The starting design is an antibody Fv that sits against a DUF3846 domain-containing protein, using all three heavy-chain CDR loops along with CDR-L1 and CDR-L3.

Target sequence: MKLYEVGCIVKDVQPKNGEKISLEEAQALVDGYVELVHLNDDNILLCDEEGLLKHKPINTLATIQARGLGWKGSYLVGSVLFLKDKEF

Starting design: VH: EVQLVQSGAEVKKPGASVKVSCKASGYSITEHATHWVRQAPGQGLEWIGGINARNGRTYYRRKFQGRVTMTADTSTSTVYMELSSLRSEDTAVYYCARLVVGIYGTPGKESYWGQGTLVTVSS VL: DVQVTQSPSSLSASVGDRVTITCRSSQSLDDEDDLFLISWYLHKPGKAPQLLIYDISIRASGVPDRFSGSGSGTDFTLTISSLQPEDFATYYCLQVSPGTITFGQGTKVEIK

This is the structural model for those sequences.
């Protein structure tokens, strides 16, 4: 699974226990409540539900990646975790 | 199923305080923010503020800053909104809600609202 | 402060009419520093508000496709393509901005 950070930074992320990331780990990575967004081909992304209210900056690279996976929204903000449906 | 159940109607005098409760079921209040919205008679909807129960973060509309306090009890899955220094213009139906506040573009989102609590401020 | 202005304040329409409601923000979505979300709500007396449209143009769960949202810059629109009897209600736009949420004044849609 890959964490897209603001400023065009992409990191590989490993869950602590097995193949599934816990809700607590996901909240720490996105720094907030987790919002789950379904994408094409069993891909999902996780991001901060309150990112706009917190004034998190636009994540341009995550936005492009999500659109490439069929997302039809405006912009993603803050850190975004991309993974498979089964990994969460 | 998601439900938000609010405390009952209140009658208050000017200068008093009111505390409205909102009990969430079907999810934990540490998973989603809780917002408060009111509607005065003959008026539109007005956002008061919101609370993130996981970290205690609050957002208050500037108009209410200094008069409103939002708290949460995670053990009972209950959020509270307290409004002090009440005036007659604070007479309204008060709603708690789980709102869609992100820019995510995912189909199938929904908002969830409590039944409303009438607060009447009269001398 | 963020200001959100709806027009019209009210309108009368018949079943089958096309209805358009406008919401104008004091902020422009064209500015990188002014990112915000526009949503639309329906509200009937004695009921809780109901989400219709979020993120400018996305229908909420169970909302019929006669409801559509659009807009950019400062101007945003809710359109009902063919008004149904259950659509007579008051409609609100809602803007989510950093640190605040703002409702428009409302638009009452009444039977003609």
């Amino acid at each position: 699974m890959k964490l897209y950070e603001v400023g065009c930074i992409v990191k590989d992320v490993q869950p602590k226990n097995g193949e599934k990331i816990s809700l607590e780990e996901a909240q720490a990575l996105v720094d907030g409540y987790v919002e789950l967004v379904h994408l094409n081909d069993d891909n999902i992304l996780l991001c901060d539900e309150e990112g706009l209210l917190k004034h998190k900056p636009i994540n341009t690279l995550a936005t492009i990646q999500a659109r490439g996976l069929g997302w039809k929204g405006s912009y993603l903000v803050g850190s975004v975790l991309f993974l498979k449906d089964k990994e969460f | 199923e998601v439900q938000l159940v609010q405390s009952g109607a209140e009658v208050k005098k000017p200068g008093a305080s009111v505390k409205v409760s909102c009990k969430a079921s079907g999810y934990s209040i540490t998973e989603h923010a809780t917002h408060w919205v009111r509607q005065a008679p003959g008026q539109g909807l007005e956002w008061i503020g919101g609370i993130n129960a996981r970290n205690g973060r609050t957002y208050y509309r500037r108009k209410f800053q200094g008069r409103v306090t939002m708290t949460a009890d995670t053990s009972t899955s209950t959020v509270y909104m307290e409004l002090s220094s009440l005036r007659s213009e604070d007479t309204a139906v008060y709603y708690c809600a789980r709102l869609v506040v992100g820019i995510y573009g995912t189909p199938g989102k929904e908002s969830y609202w409590g039944q409303g609590t009438l607060v009447t401020v009269s001398s | 402060d963020v200001q959100v202005t709806q027009s019209p304040s009210s309108l009368s329409a018949s079943v089958g009419d096309r209805v358009t409601i406008t919401c104008r923000s004091s902020q422009s979505l064209d500015d990188e520093d002014d990112l915000f979300l526009i949503s639309w709500y329906l509200h009937k007396p004695g009921k809780a508000p109901q989400l219709l449209i979020y993120d400018i143009s996305i229908r909420a769960s169970g909302v019929p496709d006669r409801f559509s949202g659009s807009g950019s810059g400062t101007d945003f629109t809710l359109t009902i393509s063919s008004l149904q009897p259950e659509d007579f209600a008051t409609y609100y736009c809602l803007q989510v901005s950093p640190g605040t949420i703002t409702f428009g004044q409302g638009t009452k849609v009444e039977i003609k």

Binder residues carry H: or L: for the heavy or light chain, and target residues have no prefix. Numbering is sequential along each chain. All structures and binding changes are computed predictions, not measurements.

CDR-H1 and CDR-H2 gather around the target's Y33, E49 and E50. In CDR-H3, H:Y104 lies against E35, V37, C47 and E49, while H:K109 forms a salt bridge with E35. The light chain covers the helical residues L52 and L53.

## Candidate 1: H:H32→Y and H:N52→E

The predicted effect of H:H32→Y with H:N52→E on binding is strongly favorable. H:E52 gives up the asparagine's hydrogen bonds to Y33 and E50, but stays against Y33 and forms a salt bridge with K54. H:Y32 loses the histidine's hydrogen bond to E49. Nearby, H:R54 and H:R57 now pair with D31, and H:H35 bonds to E50. Better charge pairing plausibly explains the gain, though neither substitution is tested alone. This candidate becomes the parent.

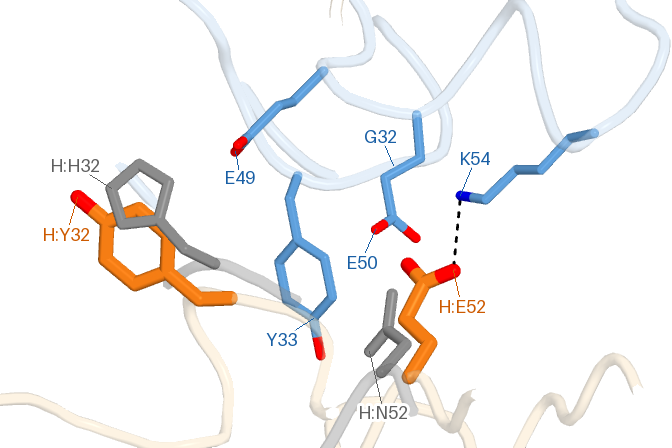
H:N52→E and H:H32→Y, with old side chains gray, new ones orange, and target residues including Y33, E49, E50 and K54 blue. Each close-up shows one of several predicted models, with close polar atoms joined by dashes; the discussion ignores those that don't recur across predictions.

## Candidate 2: L:D34→G

On a quick pass, L:D34→G seems binding-neutral in the model. Neither residue makes lasting contact with the target from this CDR-L1 position, so the lost charge probably matters little. The parent stays.

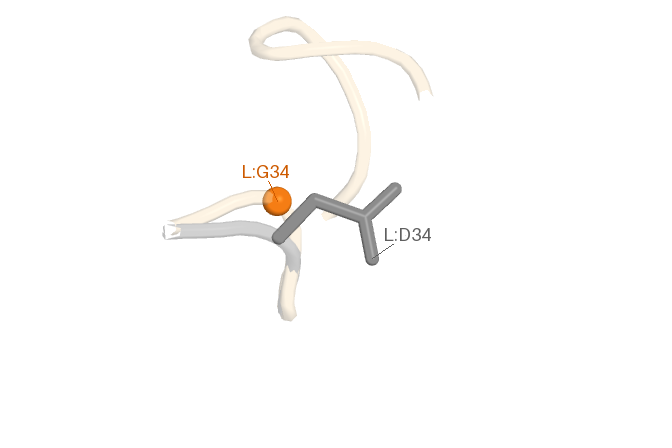
L:D34→G, with no target residue near enough to draw.

## Candidate 3: H:E31→K and H:K109→R

H:E31→K with H:K109→R is predicted to weaken binding. H:K31 rests against L23 as the glutamate does, and H:R109 keeps the lysine's salt bridges to E35 and E49. These unchanged contacts do not explain the loss, and both substitutions are dropped.

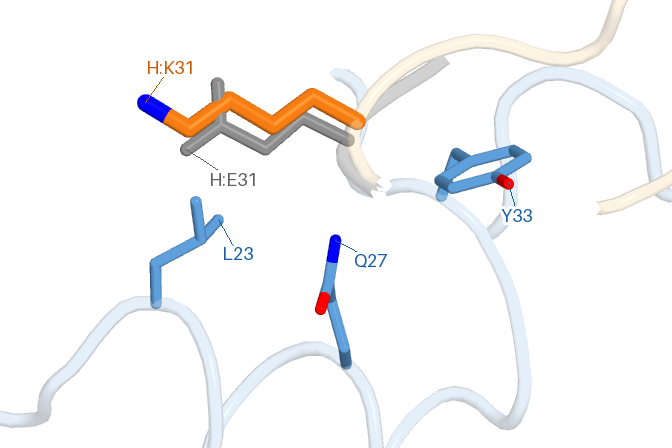
H:E31→K beside the target's L23, Q27 and Y33.

## Candidate 4: L:V96→M

With L:V96→M, modelled target engagement falls far below the parent's. The valine in CDR-L3 touches L53, and the longer methionine reaches L52 as well. Meanwhile H:T106 gains a hydrogen bond to the L36 backbone, but H:Y104 loses its bonds to D48 and W71. The extra bulk may shift how CDR-H3 sits. Valine is retained.

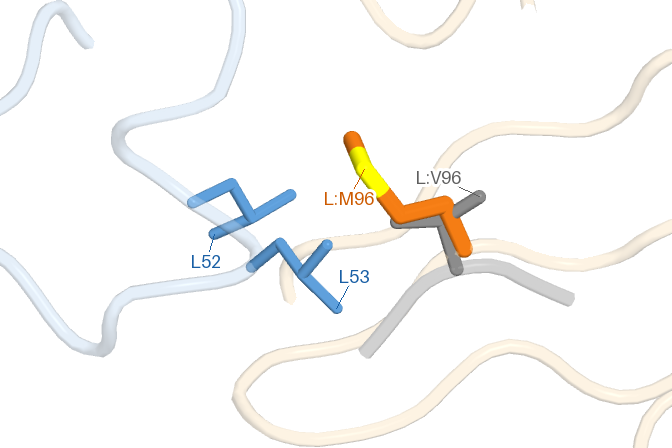
L:V96→M beside the target's L52 and L53.

## Candidate 5: H:G102→S

The computed effect of H:G102→S on binding is favorable. Glycine in this CDR-H3 position only grazes E35 and E49, whereas serine hydrogen-bonds to E35 and lies against E49. A small hydroxyl donor appears to suit this acidic patch, even though H:K109 loses its salt bridge to E49. This candidate is the new parent.

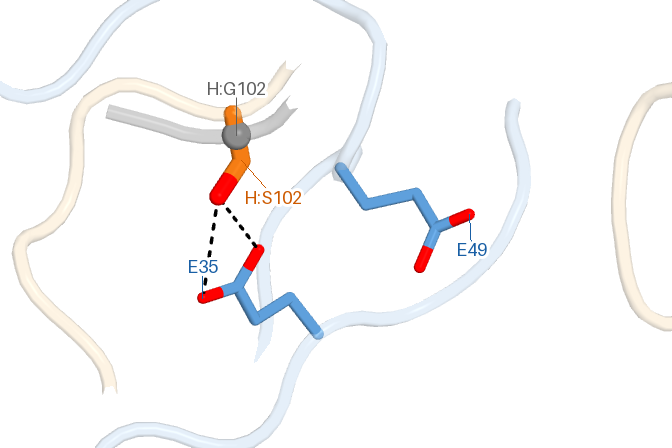
H:G102→S with the target's E35 and E49.

## Candidate 6: H:R54→K

H:R54→K seems to make little difference to predicted binding. Lysine keeps this CDR-H2 position's contacts with Y33 and trades the D31 salt bridge for a hydrogen bond to Q27, perhaps a roughly even exchange. The parent keeps arginine.

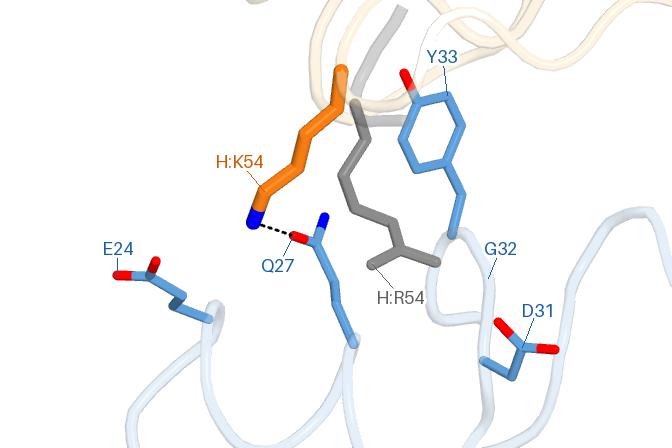
H:R54→K near the target's Q27, D31 and Y33.

## Candidate 7: H:T30→M and H:S102→H

In the computational screen, H:T30→M with H:S102→H is predicted to weaken binding. The backbone hydrogen bond at H:30 moves from Q27 to Y33. H:H102 loses serine's bond to E35 and its contact with E49, and H:R54 loses its backbone bond to Y33. Histidine may be too bulky here, although either substitution could be responsible. Neither is kept.

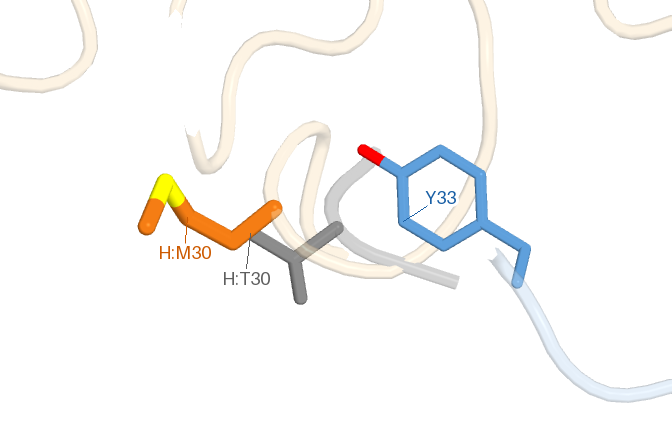
H:T30→M beside the target's Y33.

## Candidate 8: H:Y32→M and L:T100→W

With H:Y32→M and L:T100→W, predicted engagement is comparable to the parent's. Where tyrosine leans on E49, methionine only brushes E49 and Y33. Tryptophan at L:100, like threonine, scarcely reaches L53, so its large ring apparently adds little. The parent is unchanged.

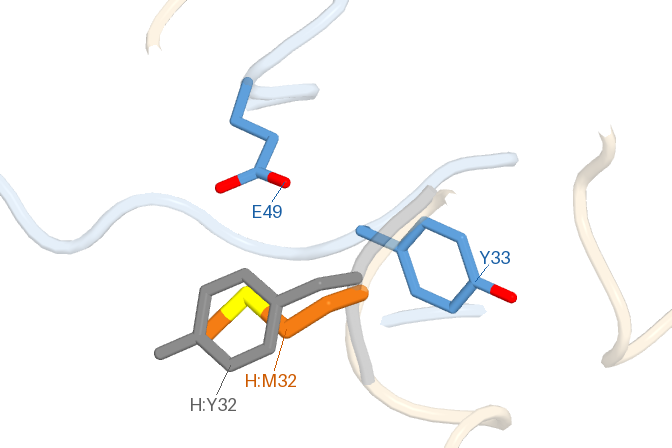
H:Y32→M with the target's Y33 and E49.

## Candidate 9: H:Y104→N and L:S97→R

The predicted effect of H:Y104→N with L:S97→R on binding is strongly detrimental. The parent's tyrosine lies against E35, C47, D48, L76 and V77 and hydrogen-bonds to the D48 backbone. Asparagine bonds to E35 and keeps the backbone bond to W71, but loses the rest. L:97 stays at the fringe of L52 and L53. Losing the ring's packing is the likelier cause, though it is not isolated. The parent stands.

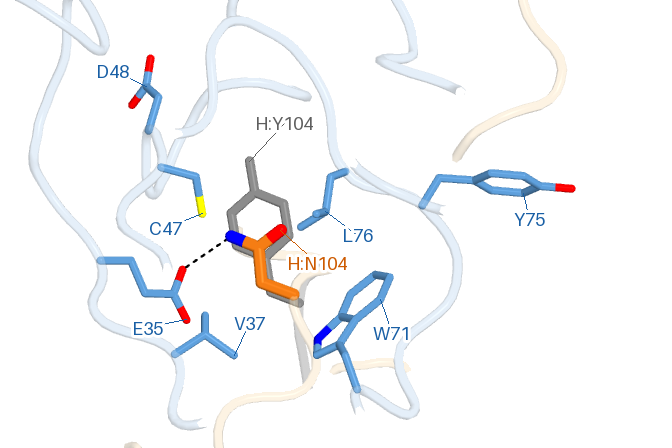
H:Y104→N among target residues including E35, C47, D48, W71 and L76.

## Candidate 10: H:Y32→H and L:L37→T

In the model, H:Y32→H with L:L37→T seems to help binding. Histidine, the starting residue at H:32, restores a hydrogen bond to E49 where tyrosine merely touches it. L:37 has only glancing contact with L52 before and after, though L:V96 now meets L52 and H:Y59 loses its contacts with E50 and L53. The restored bond is a plausible contributor, but the credit cannot be divided. Both substitutions pass into the new parent.

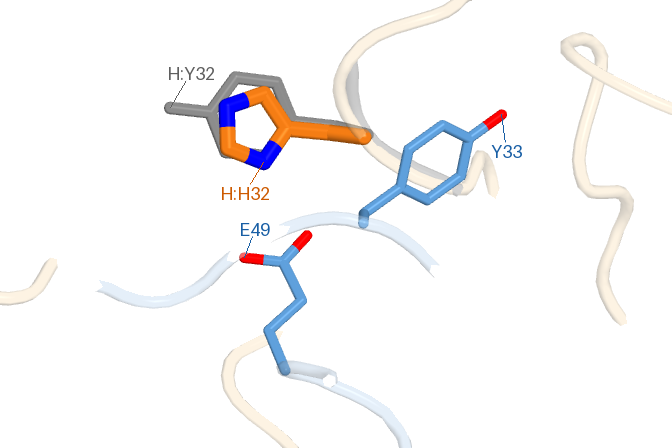
H:Y32→H with the target's Y33 and E49.

## Candidate 11: H:S102→R and L:S97→E

H:S102→R with L:S97→E is predicted to weaken binding greatly. Arginine replaces serine's hydrogen bond with salt bridges to E35 and E49, but H:Y104 loses contact with V77 and H:K109 sits less closely against E35. L:97 remains peripheral. Complementary charge may not make up for crowding in CDR-H3, although the new glutamate could also carry a cost. Both are set aside.

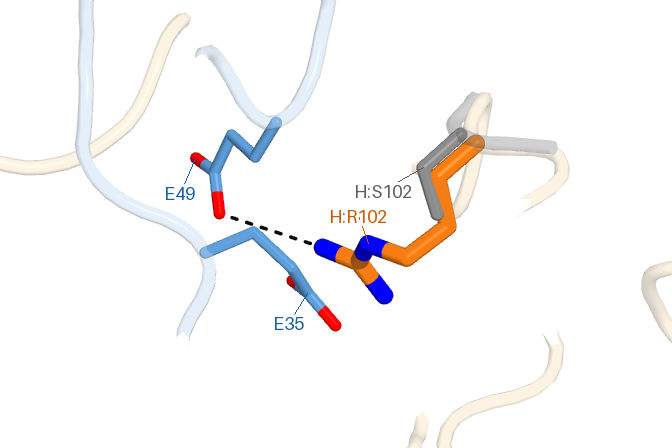
H:S102→R with the target's E35 and E49.

## Candidate 12: H:Y59→K and L:G99→L

With H:Y59→K and L:G99→L, computed engagement is about level with the parent's. Tyrosine's contact with K54 disappears, and lysine finds no stable partner. L:L99 preserves the main-chain hydrogen bond with L53 and adds contact with H55. The changes may be minor or may offset each other, and the parent stays.

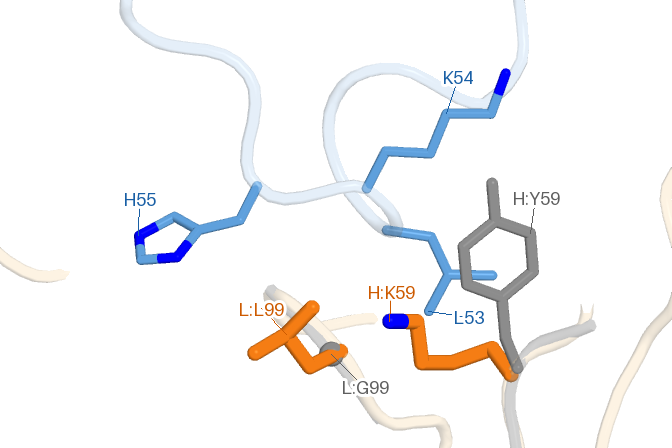
L:G99→L and H:Y59→K near the target's L53, K54 and H55.

## Candidate 13: H:I29→W

The modelled effect of H:I29→W on binding is neutral. This CDR-H1 position loses its backbone hydrogen bond to Y33 and now only skims that residue. Elsewhere H:R98 gains a salt bridge to E49, which may compensate. Isoleucine is retained.

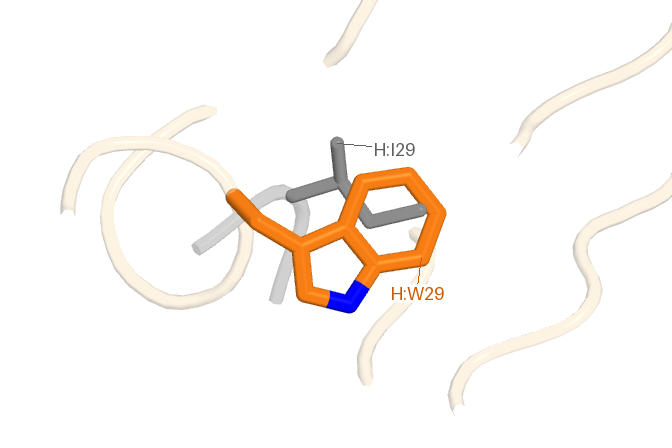
H:I29→W, with no target residue near enough to draw.

## Candidate 14: H:Y104→V and H:K109→P

H:Y104→V with H:K109→P seems to hurt predicted binding severely. Valine touches E35, V37, W71 and L76, but lacks tyrosine's contacts with C47 and V77 and its bond to the D48 backbone. Proline removes the salt bridge to E35 and could also distort the loop. Either substitution might account for the decline, and neither is kept.

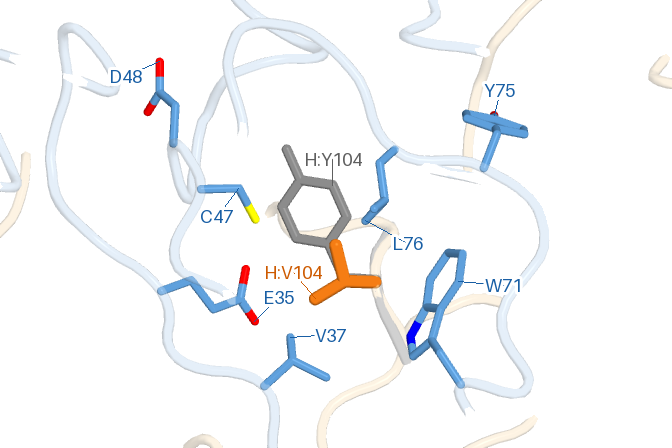
H:Y104→V among target residues including E35, V37, C47, W71 and L76.

## Candidate 15: H:Y59→N and L:L35→V

H:Y59→N with L:L35→V is predicted to leave binding essentially unchanged. Asparagine loses contact with K54, which H:R57 takes up while releasing D31. In CDR-L1, the shorter valine keeps L52 and I58 but no longer reaches Y75, which H:I103 now touches. Other residues appear to cover for the smaller side chains. The parent remains.

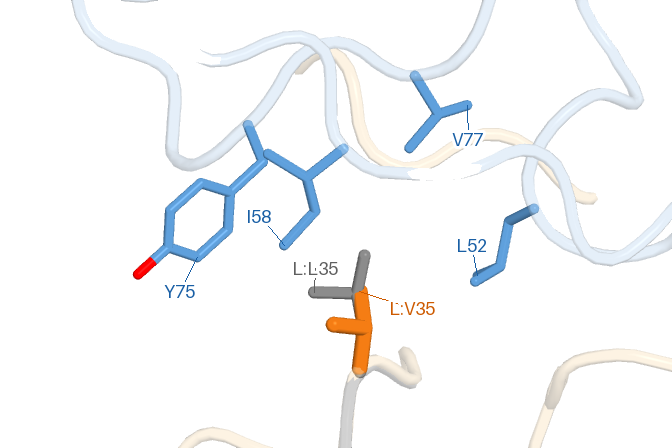
L:L35→V with the target's L52, I58, Y75 and V77.

## Candidate 16: H:E52→V and H:Y104→H

With H:E52→V and H:Y104→H, predicted engagement is sharply reduced relative to the parent. Valine removes a negative charge close to D48 and E50, but also the salt bridge to K54 and the contact with Y33. Histidine still lies against E35, C47 and L76 and gains a hydrogen bond to E35, yet loses V77 and the D48 backbone bond. Losses at both sites may contribute, and the parent is kept.

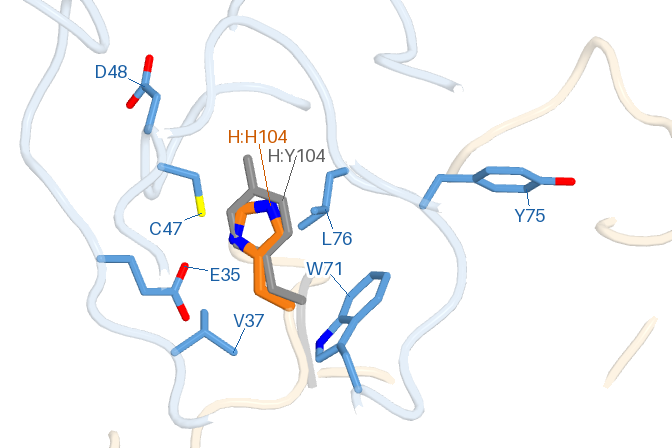
H:Y104→H among target residues including E35, C47, D48, W71 and L76.

## The resulting design

Candidate 10 is the best overall. It differs from the start by H:N52→E, H:G102→S and L:L37→T, and is predicted to bind far better, with a confidently modelled interface.

Final sequence: VH: EVQLVQSGAEVKKPGASVKVSCKASGYSITEHATHWVRQAPGQGLEWIGGIEARNGRTYYRRKFQGRVTMTADTSTSTVYMELSSLRSEDTAVYYCARLVVSIYGTPGKESYWGQGTLVTVSS VL: DVQVTQSPSSLSASVGDRVTITCRSSQSLDDEDDLFTISWYLHKPGKAPQLLIYDISIRASGVPDRFSGSGSGTDFTLTISSLQPEDFATYYCLQVSPGTITFGQGTKVEIK

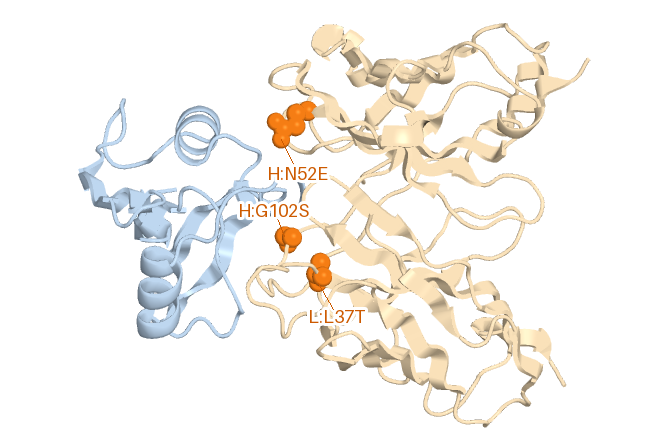
The whole final complex, with the target pale blue, the binder pale orange and side chains that differ from the start as orange spheres.

The predictions favor a CDR-H3 fitted closely around E35 and E49, with a small hydrogen-bond donor at H:102, lysine at H:109 and tyrosine at H:104, which combines broad packing with a bond to the D48 backbone. Every candidate replacing that tyrosine fares far worse, although each carries a second substitution. The favored design also matches polar partners locally: H:H32 with E49, H:E52 with K54, and the CDR-H2 arginines with D31. Over L52 and L53 it places modest hydrophobic side chains, notably valine at L:96.

H:29, H:59, L:34 and L:99 appear more tolerant. The predictions argue against lengthening L:96, and more tentatively against enlarging H:102 or shrinking H:104, even when the replacement offers a new hydrogen bond or salt bridge.